User: What surface does this nanobody cover on its target, a DUF126 domain-containing protein from Alphaproteobacteria?

Target: MIRARILHGGAAQGEVLALDAPLSFWGAFDPRTGEIIDIHHPQKGVRIAGTILMMRETRGSGTAPGGMAEAIRLGTAPAAIILTKPDINLTIGALVAEVLYGKTCPVLSLDEESYAGLAVEQALAVHADGTITPLPRAVPG

Starting nanobody: QVQLQESGGGLVQAGGSLRLSCAVSGITFSTLDMYWYRQAPGKQRELVAIIHSSGDIYYADSAKGRFTISRDNTKNTVYLQMDNLKPEDTAVYYCNALSDTEVYWGQGTQVTVSS

Computed backbone of the complex, before any changes:
């Protein structure tokens, strides 16, 4: 059982999307479609909506909380974000979206070993206490 | 004890329709995010649709335009209306719920679409 550092709490589940490079929520991502649009991103054209988005860090301090909150408002944001390097802008964006729109997008951080172990999973559940687990099989236990 | 009980599966000809239901008991339904997944023999489980406690809805690409998820909080029930069914929709369909602390699964209901 892996417990993450909670940057912004909540529960979420979804399929894992592990990014090969950082993503900026300002300019590199289209909040209306949920698509990575930066021509220099190795996963350009991939949709992030509803995923458990894993990236070790976001691109710099240029990521404005507004871009994150707008994606959450429009329903094109990930279900949750898991990082190794905590990011204040994503955290504030998630907080603002919850306060203003009542929509939850947990933002968490992990050490590298735990991150690497979860990034290979098909799907994850994130719990409000920061516990992250593989999504259980459909058959009841 | 939390229980998720699916119903409405069965055998249907291609082009037909089915409505799945999942009744939830033992937990406050209105706060749950509700999911439909499916798993065909020999394949990985795949997401079909989500309806959040807020009412926000998401469909997987395979479901868009043919399936409709809805919820009735007065009946503690989530629904999946499936129209224009195809043989590739044949699978066991599972109701799933996410709370702040747990993930809950139903037992599954078989949907079989004949050509």

Expert: It covers strands and adjoining loops. The binder's CDR3 lies over target residues Ala11 to Gln13, His127, Ala128 and Leu135. Its CDR2 reaches the target's Lys103, while CDR1 and the framework also meet Gln13. Numbering runs sequentially along each chain, without an antibody scheme. All structures and binding effects here are model predictions, not experimental findings.

User: Does binding survive the binder swap of leucine 98 to serine intact?

Expert: No, predicted binding weakens sharply. Leu98, in CDR3, rests against the target's Ala11, Ala12 and Gln13, and with serine the model cannot place the binder reliably. A small polar side chain probably fails to cover this alanine-rich patch. The starting design remains the running best.

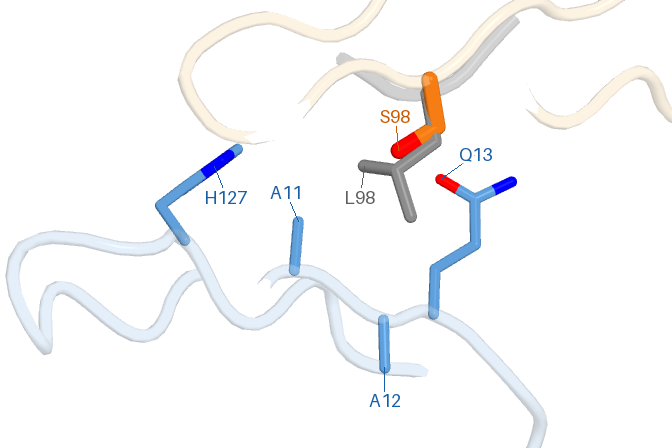
Leucine 98 to serine, overlaid on the earlier pose near target Ala11, Ala12 and Gln13, with the old side chain gray, the new one orange and target residues blue. Throughout, dashed lines are the polar contacts of just the one model drawn; only those that persist from model to model count as bonds in the text.

User: Does tyrosine 58 to aspartate do anything to binding at all?

Expert: Yes, it is predicted to weaken it greatly, so tyrosine stays. This CDR2 residue only grazes the target's Ala49, yet aspartate leaves no dependable pose. So light a contact does not explain the size of the loss.

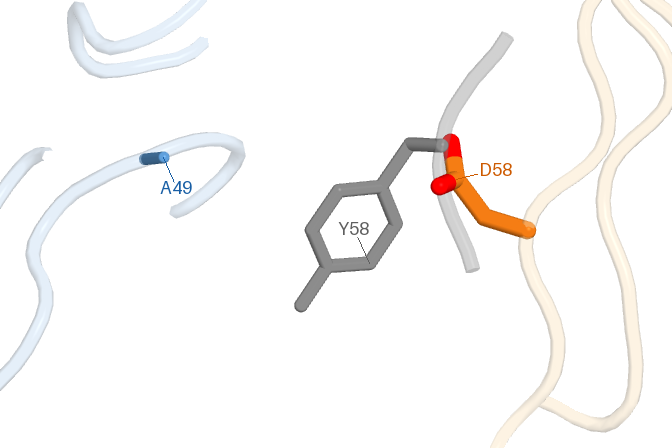
Tyrosine 58 to aspartate, beside target Ala49.

User: What's the effect of asparagine 96 to aspartate on binding?

Expert: Negative, and strongly so in the prediction. Asn96, in CDR3, hydrogen-bonds to the target's Gln13, while the aspartate variant has no convincing placement. Aspartate has a similar shape, but it lacks the amide's hydrogen-bond donor and adds a charge that may be costly to bury. Asparagine stays.

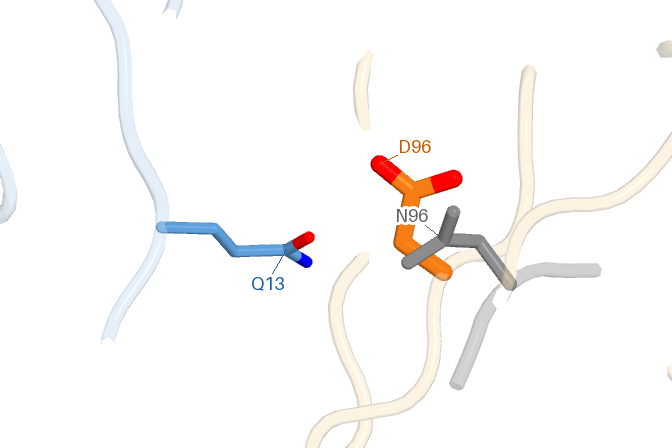
Asparagine 96 to aspartate, beside target Gln13.

User: Does binding survive tyrosine 35 to glycine intact?

Expert: Yes, and predicted binding improves greatly. The CDR1 tyrosine presses against the target's Gln13, which glycine hardly reaches. The binder's Arg45 loses a hydrogen bond to the backbone of target Pro136, but binder residues Leu47, Ile50 and Ser54 gain contact with target Glu15, Gln13 and Lys103, respectively. Removing the ring seems to let the surrounding surface settle closer. The Gly35 design becomes the running best.

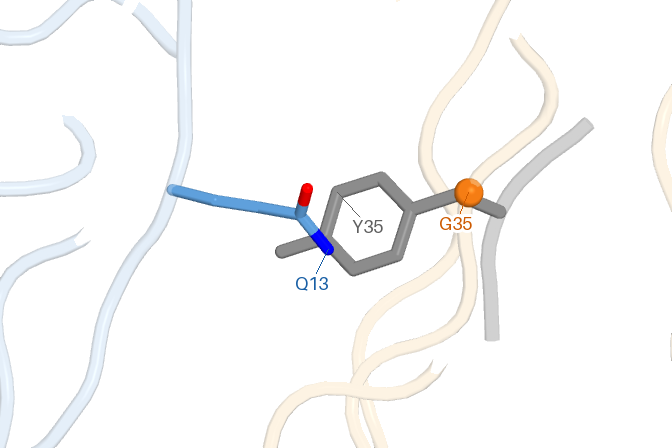
Tyrosine 35 to glycine, beside target Gln13.

User: In the next step, does leucine 98 to phenylalanine do anything to binding?

Expert: Yes, it weakens modelled binding severely. Leucine's fit against target Ala11, Ala12 and Gln13 gives way to an uncertain pose. Since both serine and a larger hydrophobic ring fare badly, the patch seems to need leucine's size and shape as well as its greasiness. Leu98 stays.

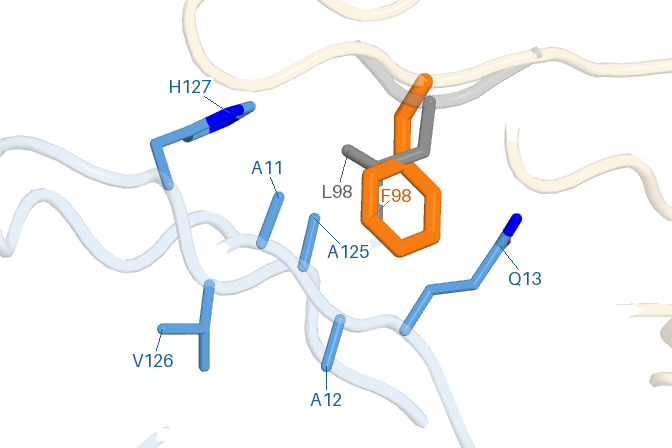
Leucine 98 to phenylalanine, overlaid on the earlier pose near target Ala11 to Gln13 and Ala125 to His127.

User: What's the effect of threonine 101 to glycine?

Expert: Negative, by the prediction, so the swap is dropped. Both residues merely brush the target's His127, and the binder's Arg45 even gains a hydrogen bond to the backbone of target Ala138. The contacts don't account for the decline, though glycine may make CDR3 too flexible.

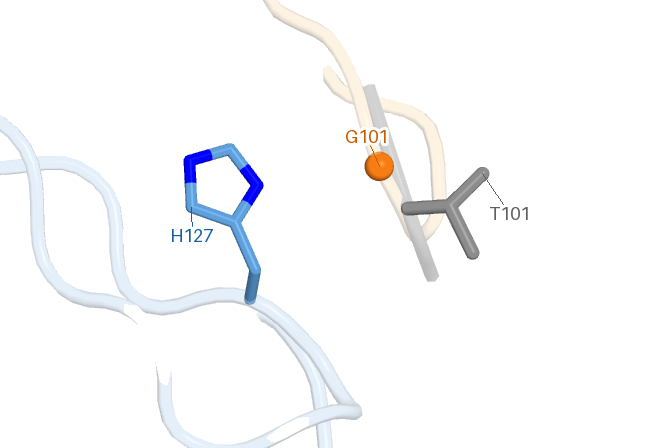
Threonine 101 to glycine, beside target His127.

User: Does binding come through serine 54 to glycine intact?

Expert: No, it is predicted to weaken. Ser54, in CDR2, leans on the target's Lys103, whereas glycine keeps no stable contact. Binder Asp33 and Leu98 gain contacts with target Gln13 and Ala125, but binder Tyr37 loses target Leu135. A side chain at 54 probably helps steady CDR2 against the lysine, and serine is kept.

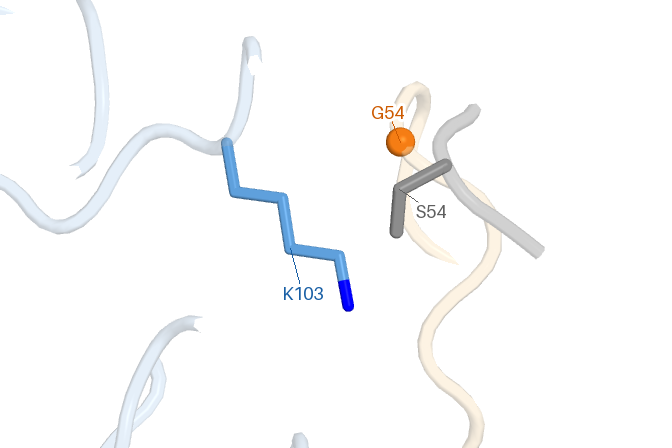
Serine 54 to glycine, beside target Lys103.

User: Does tyrosine 58 to methionine change binding at all?

Expert: Yes, it weakens predicted binding considerably. In the running best, Tyr58 lies against target Ala49 and Gly50 and hydrogen-bonds to the backbone of Gly75. Methionine retains only Gly50, and the binder's Ser54 slips off target Lys103. Neither methionine nor aspartate offers a flat ring tipped with a hydroxyl, which may be what this spot needs. Tyr58 stays.

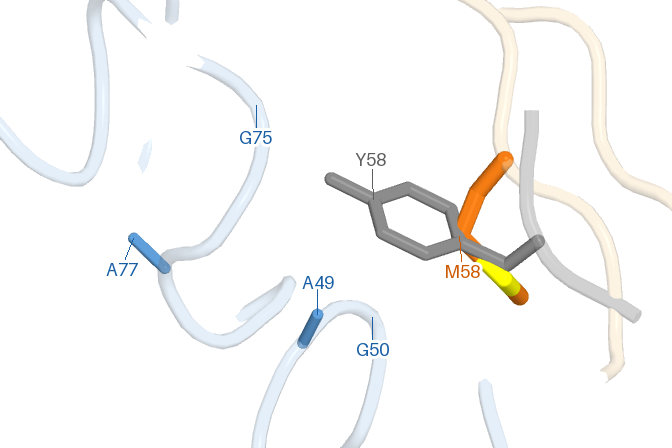
Tyrosine 58 to methionine, near target Ala49, Gly50 and Gly75.

User: What's the effect of threonine 101 to tyrosine together with glutamate 102 to glutamine?

Expert: Positive, in the prediction. Where threonine only skims the target's His127, tyrosine lies against the target loop at Ala128 and Asp129. Position 102 stays at the fringe of His127, and the binder's Tyr58 gains contact with target Glu15. The added surface could help, as could shedding a negative charge near Asp129, but this step cannot separate them. Both swaps enter the running best.

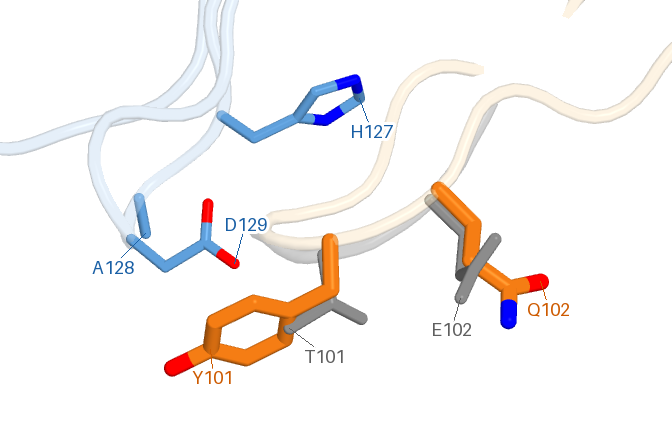
Threonine 101 to tyrosine and glutamate 102 to glutamine, near target His127, Ala128 and Asp129.

User: Does binding survive tyrosine 101 to leucine intact?

Expert: Yes, essentially intact in the model. Leucine keeps the contact with target Asp129 and gives up Ala128, which suggests that the aromatic ring is dispensable. With nothing gained, the running best keeps Tyr101.

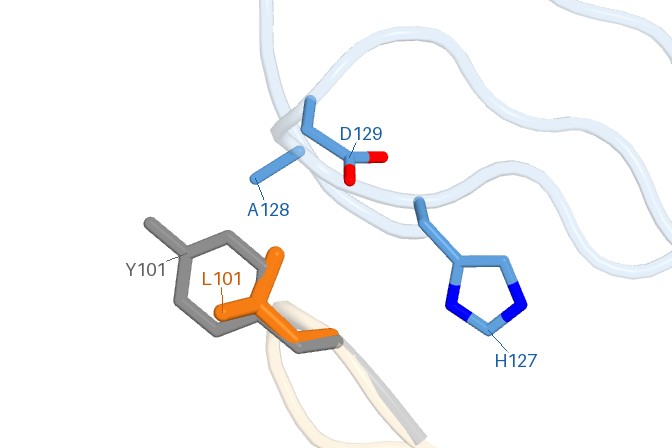
Tyrosine 101 to leucine, near target His127, Ala128 and Asp129.

User: Does aspartate 56 to asparagine do anything to binding?

Expert: Yes, it is expected to weaken it. Asp56, in CDR2, forms a salt bridge with the target's Lys103, while neutral asparagine only brushes Lys103 and Gly75. The binder's Ser54 also loses the lysine, although its Trp105 gains target Leu135. The two side chains are alike in size, so the charge probably matters. Asp56 stays.

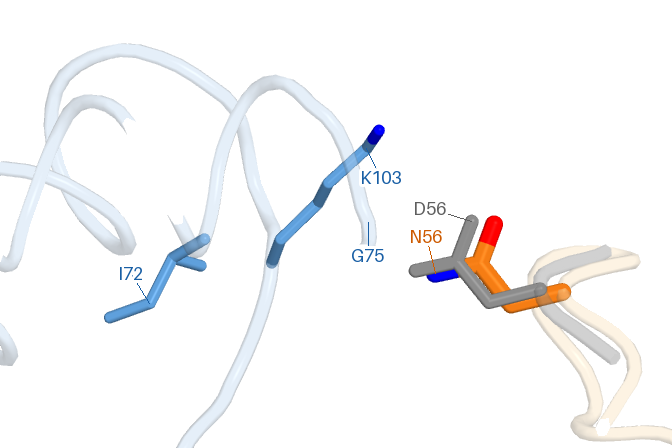
Aspartate 56 to asparagine, near target Ile72, Gly75 and Lys103.

User: What does glycine 35 to tyrosine do to binding?

Expert: Negative, with a large predicted loss. Tyrosine makes more contact with the target's Gln13 than glycine does, including a hydrogen bond to its backbone. However, binder residues Tyr37, Arg45 and Ile50 lose their packing against target Leu135, Pro136 and Gln13, respectively. One residue's better contacts apparently come at the expense of the wider fit, so Gly35 stays.

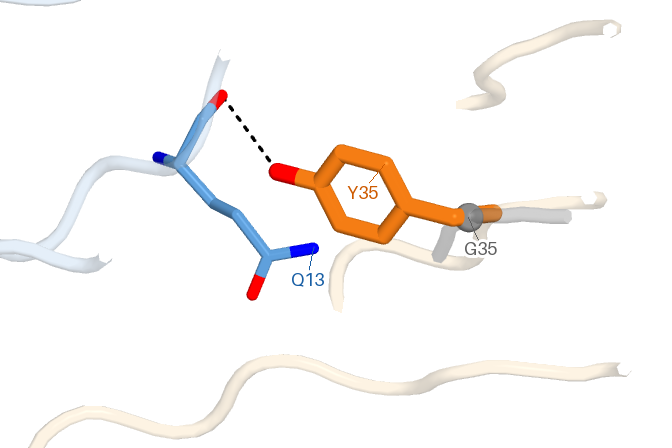
Glycine 35 to tyrosine, beside target Gln13.

User: Does binding survive glycine 35 to alanine intact?

Expert: No, predicted binding falls steeply. Alanine, like glycine, scarcely meets the target's Gln13, but the binder's Tyr37 loses both its hydrogen bond to Gln13 and its contact with target Leu135. Even a methyl group seems enough to disturb the fit. Glycine is retained.

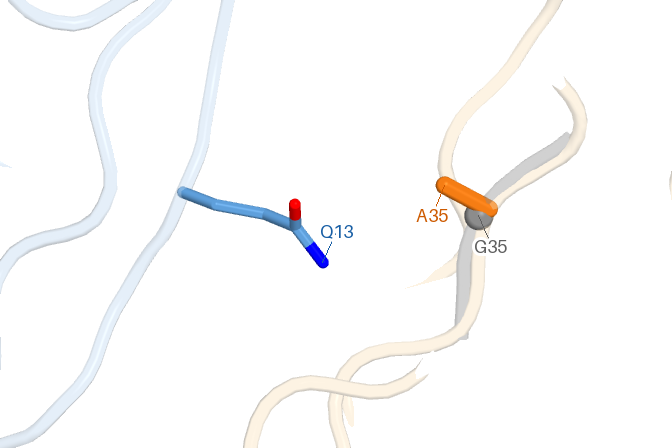
Glycine 35 to alanine, beside target Gln13.

User: Does serine 54 to tyrosine do anything to binding at all?

Expert: Not really, it's neutral in the prediction. Tyrosine keeps the contact with target Lys103 and adds a hydrogen bond to the backbone of Thr104. Meanwhile, the binder's Tyr58 trades its hydrogen bond and packing with target Glu15 for contact with Ala49. Gains and losses may cancel, and Ser54 stays.

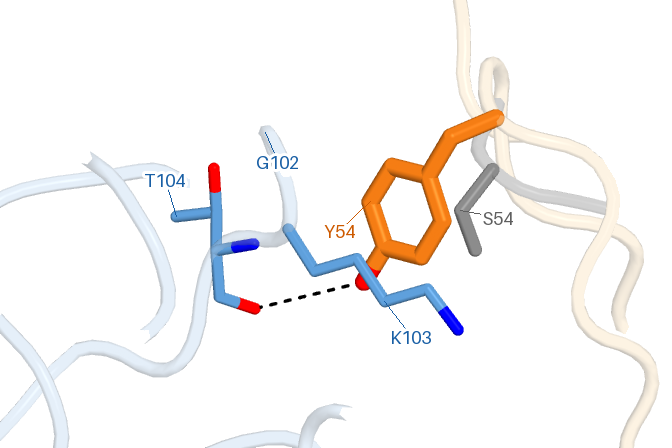
Serine 54 to tyrosine, near target Gly102, Lys103 and Thr104.

User: What's the effect of histidine 52 to arginine?

Expert: Positive, according to the model. This CDR2 histidine only just reaches the target's Gln13 and Ala79. Arginine rests against Ala79 and hydrogen-bonds to the backbones of target Ala11 and Thr104. Its length and its several donor groups probably let it bridge these separate loops. Arg52 joins the running best.

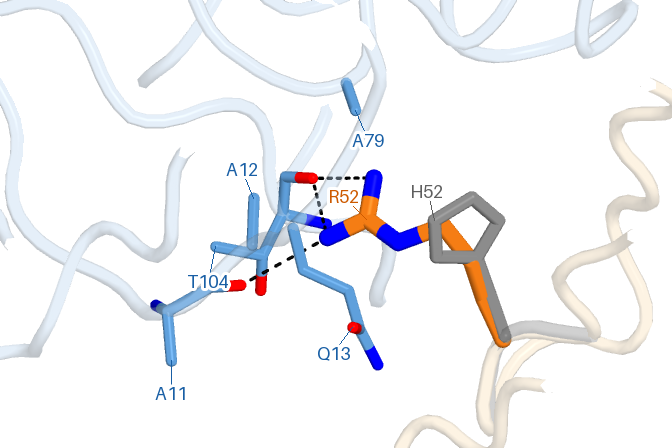
Histidine 52 to arginine, near target Ala11, Gln13, Ala79 and Thr104.

User: Does binding survive serine 99 to leucine plus valine 103 to tyrosine intact?

Expert: No, it weakens drastically in the prediction. Both CDR3 residues lightly touch the target's His127, with Ser99 also near target Ala11 and Val103 near target Ala125. After the swaps, no trustworthy pose emerges. Extra bulk may crowd the target's strand, but either swap or both could be responsible. Neither is kept.

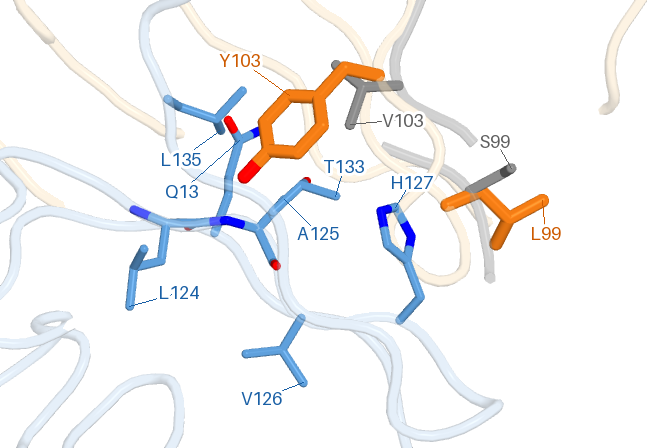
Serine 99 to leucine and valine 103 to tyrosine, overlaid on the earlier pose near target Gln13, Ala125, His127 and Leu135.

User: Does tyrosine 101 to threonine make any difference to binding?

Expert: Not really, predicted binding is about the same. Threonine gives up target Ala128 and Asp129 and just grazes His127. Tyrosine's contacts therefore seem to add little, at least with Arg52 present, so the earlier paired gain cannot simply be credited to them. The running best keeps Tyr101.

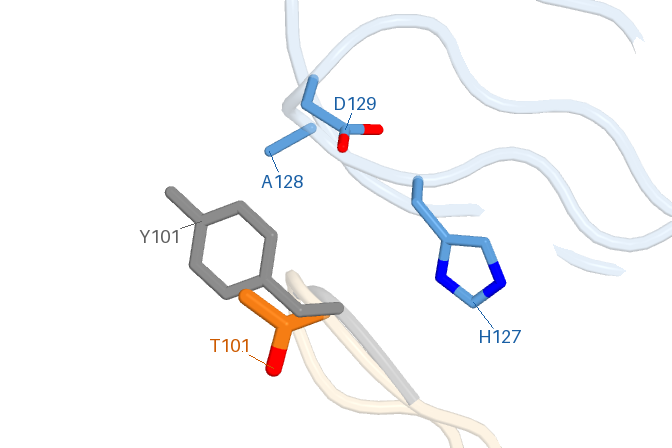
Tyrosine 101 to threonine, near target His127, Ala128 and Asp129.

User: And the effect of glutamine 102 to serine?

Expert: Neutral, as modelled. Both side chains make only glancing contact with the target's His127. Both are also uncharged, so this step leaves open whether losing the original glutamate helps. Gln102 stays.

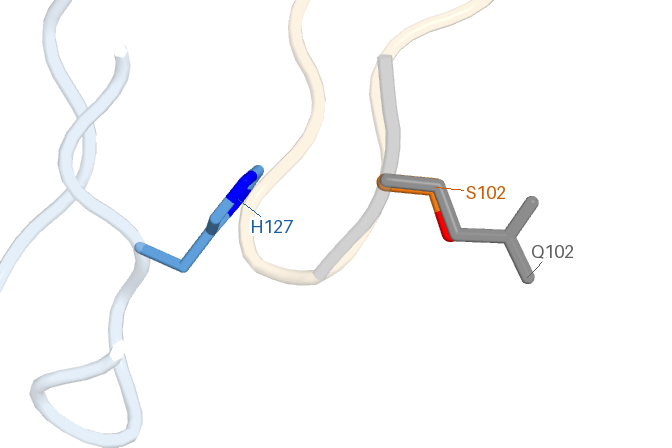
Glutamine 102 to serine, beside target His127.

User: Which design comes out best overall?

Expert: The one carrying tyrosine 35 to glycine, histidine 52 to arginine, threonine 101 to tyrosine and glutamate 102 to glutamine. It is predicted to bind far better than the start, and the model is confident of its interface.

Final nanobody: QVQLQESGGGLVQAGGSLRLSCAVSGITFSTLDMGWYRQAPGKQRELVAIIRSSGDIYYADSAKGRFTISRDNTKNTVYLQMDNLKPEDTAVYYCNALSDYQVYWGQGTQVTVSS

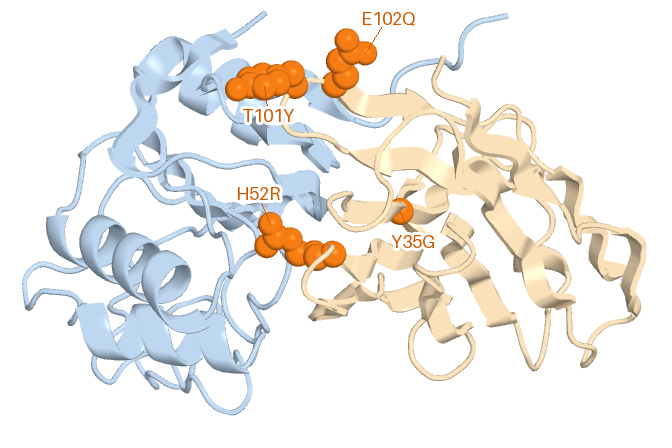
The whole final complex, with the target pale blue, the binder pale orange and the side chains that differ from the start as orange spheres.

User: So what does this target want from a binder?

Expert: The predictions favor a close fit around the target's Ala11 to Glu15. On the binder, that means leucine at 98 over the alanines, a neutral amide at 96 and Tyr37 hydrogen-bonding to target Gln13, and glycine at 35, which appears to let Leu47 and Ile50 close in.

In CDR2, they favor arginine at 52 to reach the target's backbone, a negative charge at 56 for target Lys103, and a side chain at 54, serine or tyrosine, against that same lysine. Position 58 does best with tyrosine, which meets target Glu15 and Gly50. The CDR3 edge is more forgiving: 101 accepts tyrosine, leucine or threonine, and 102 accepts glutamine or serine.

They argue against even a small side chain at 35, serine or phenylalanine at 98, aspartate at 96, aspartate or methionine at 58, neutralizing 56, glycine at 54 or 101, and enlarging 99 and 103 together.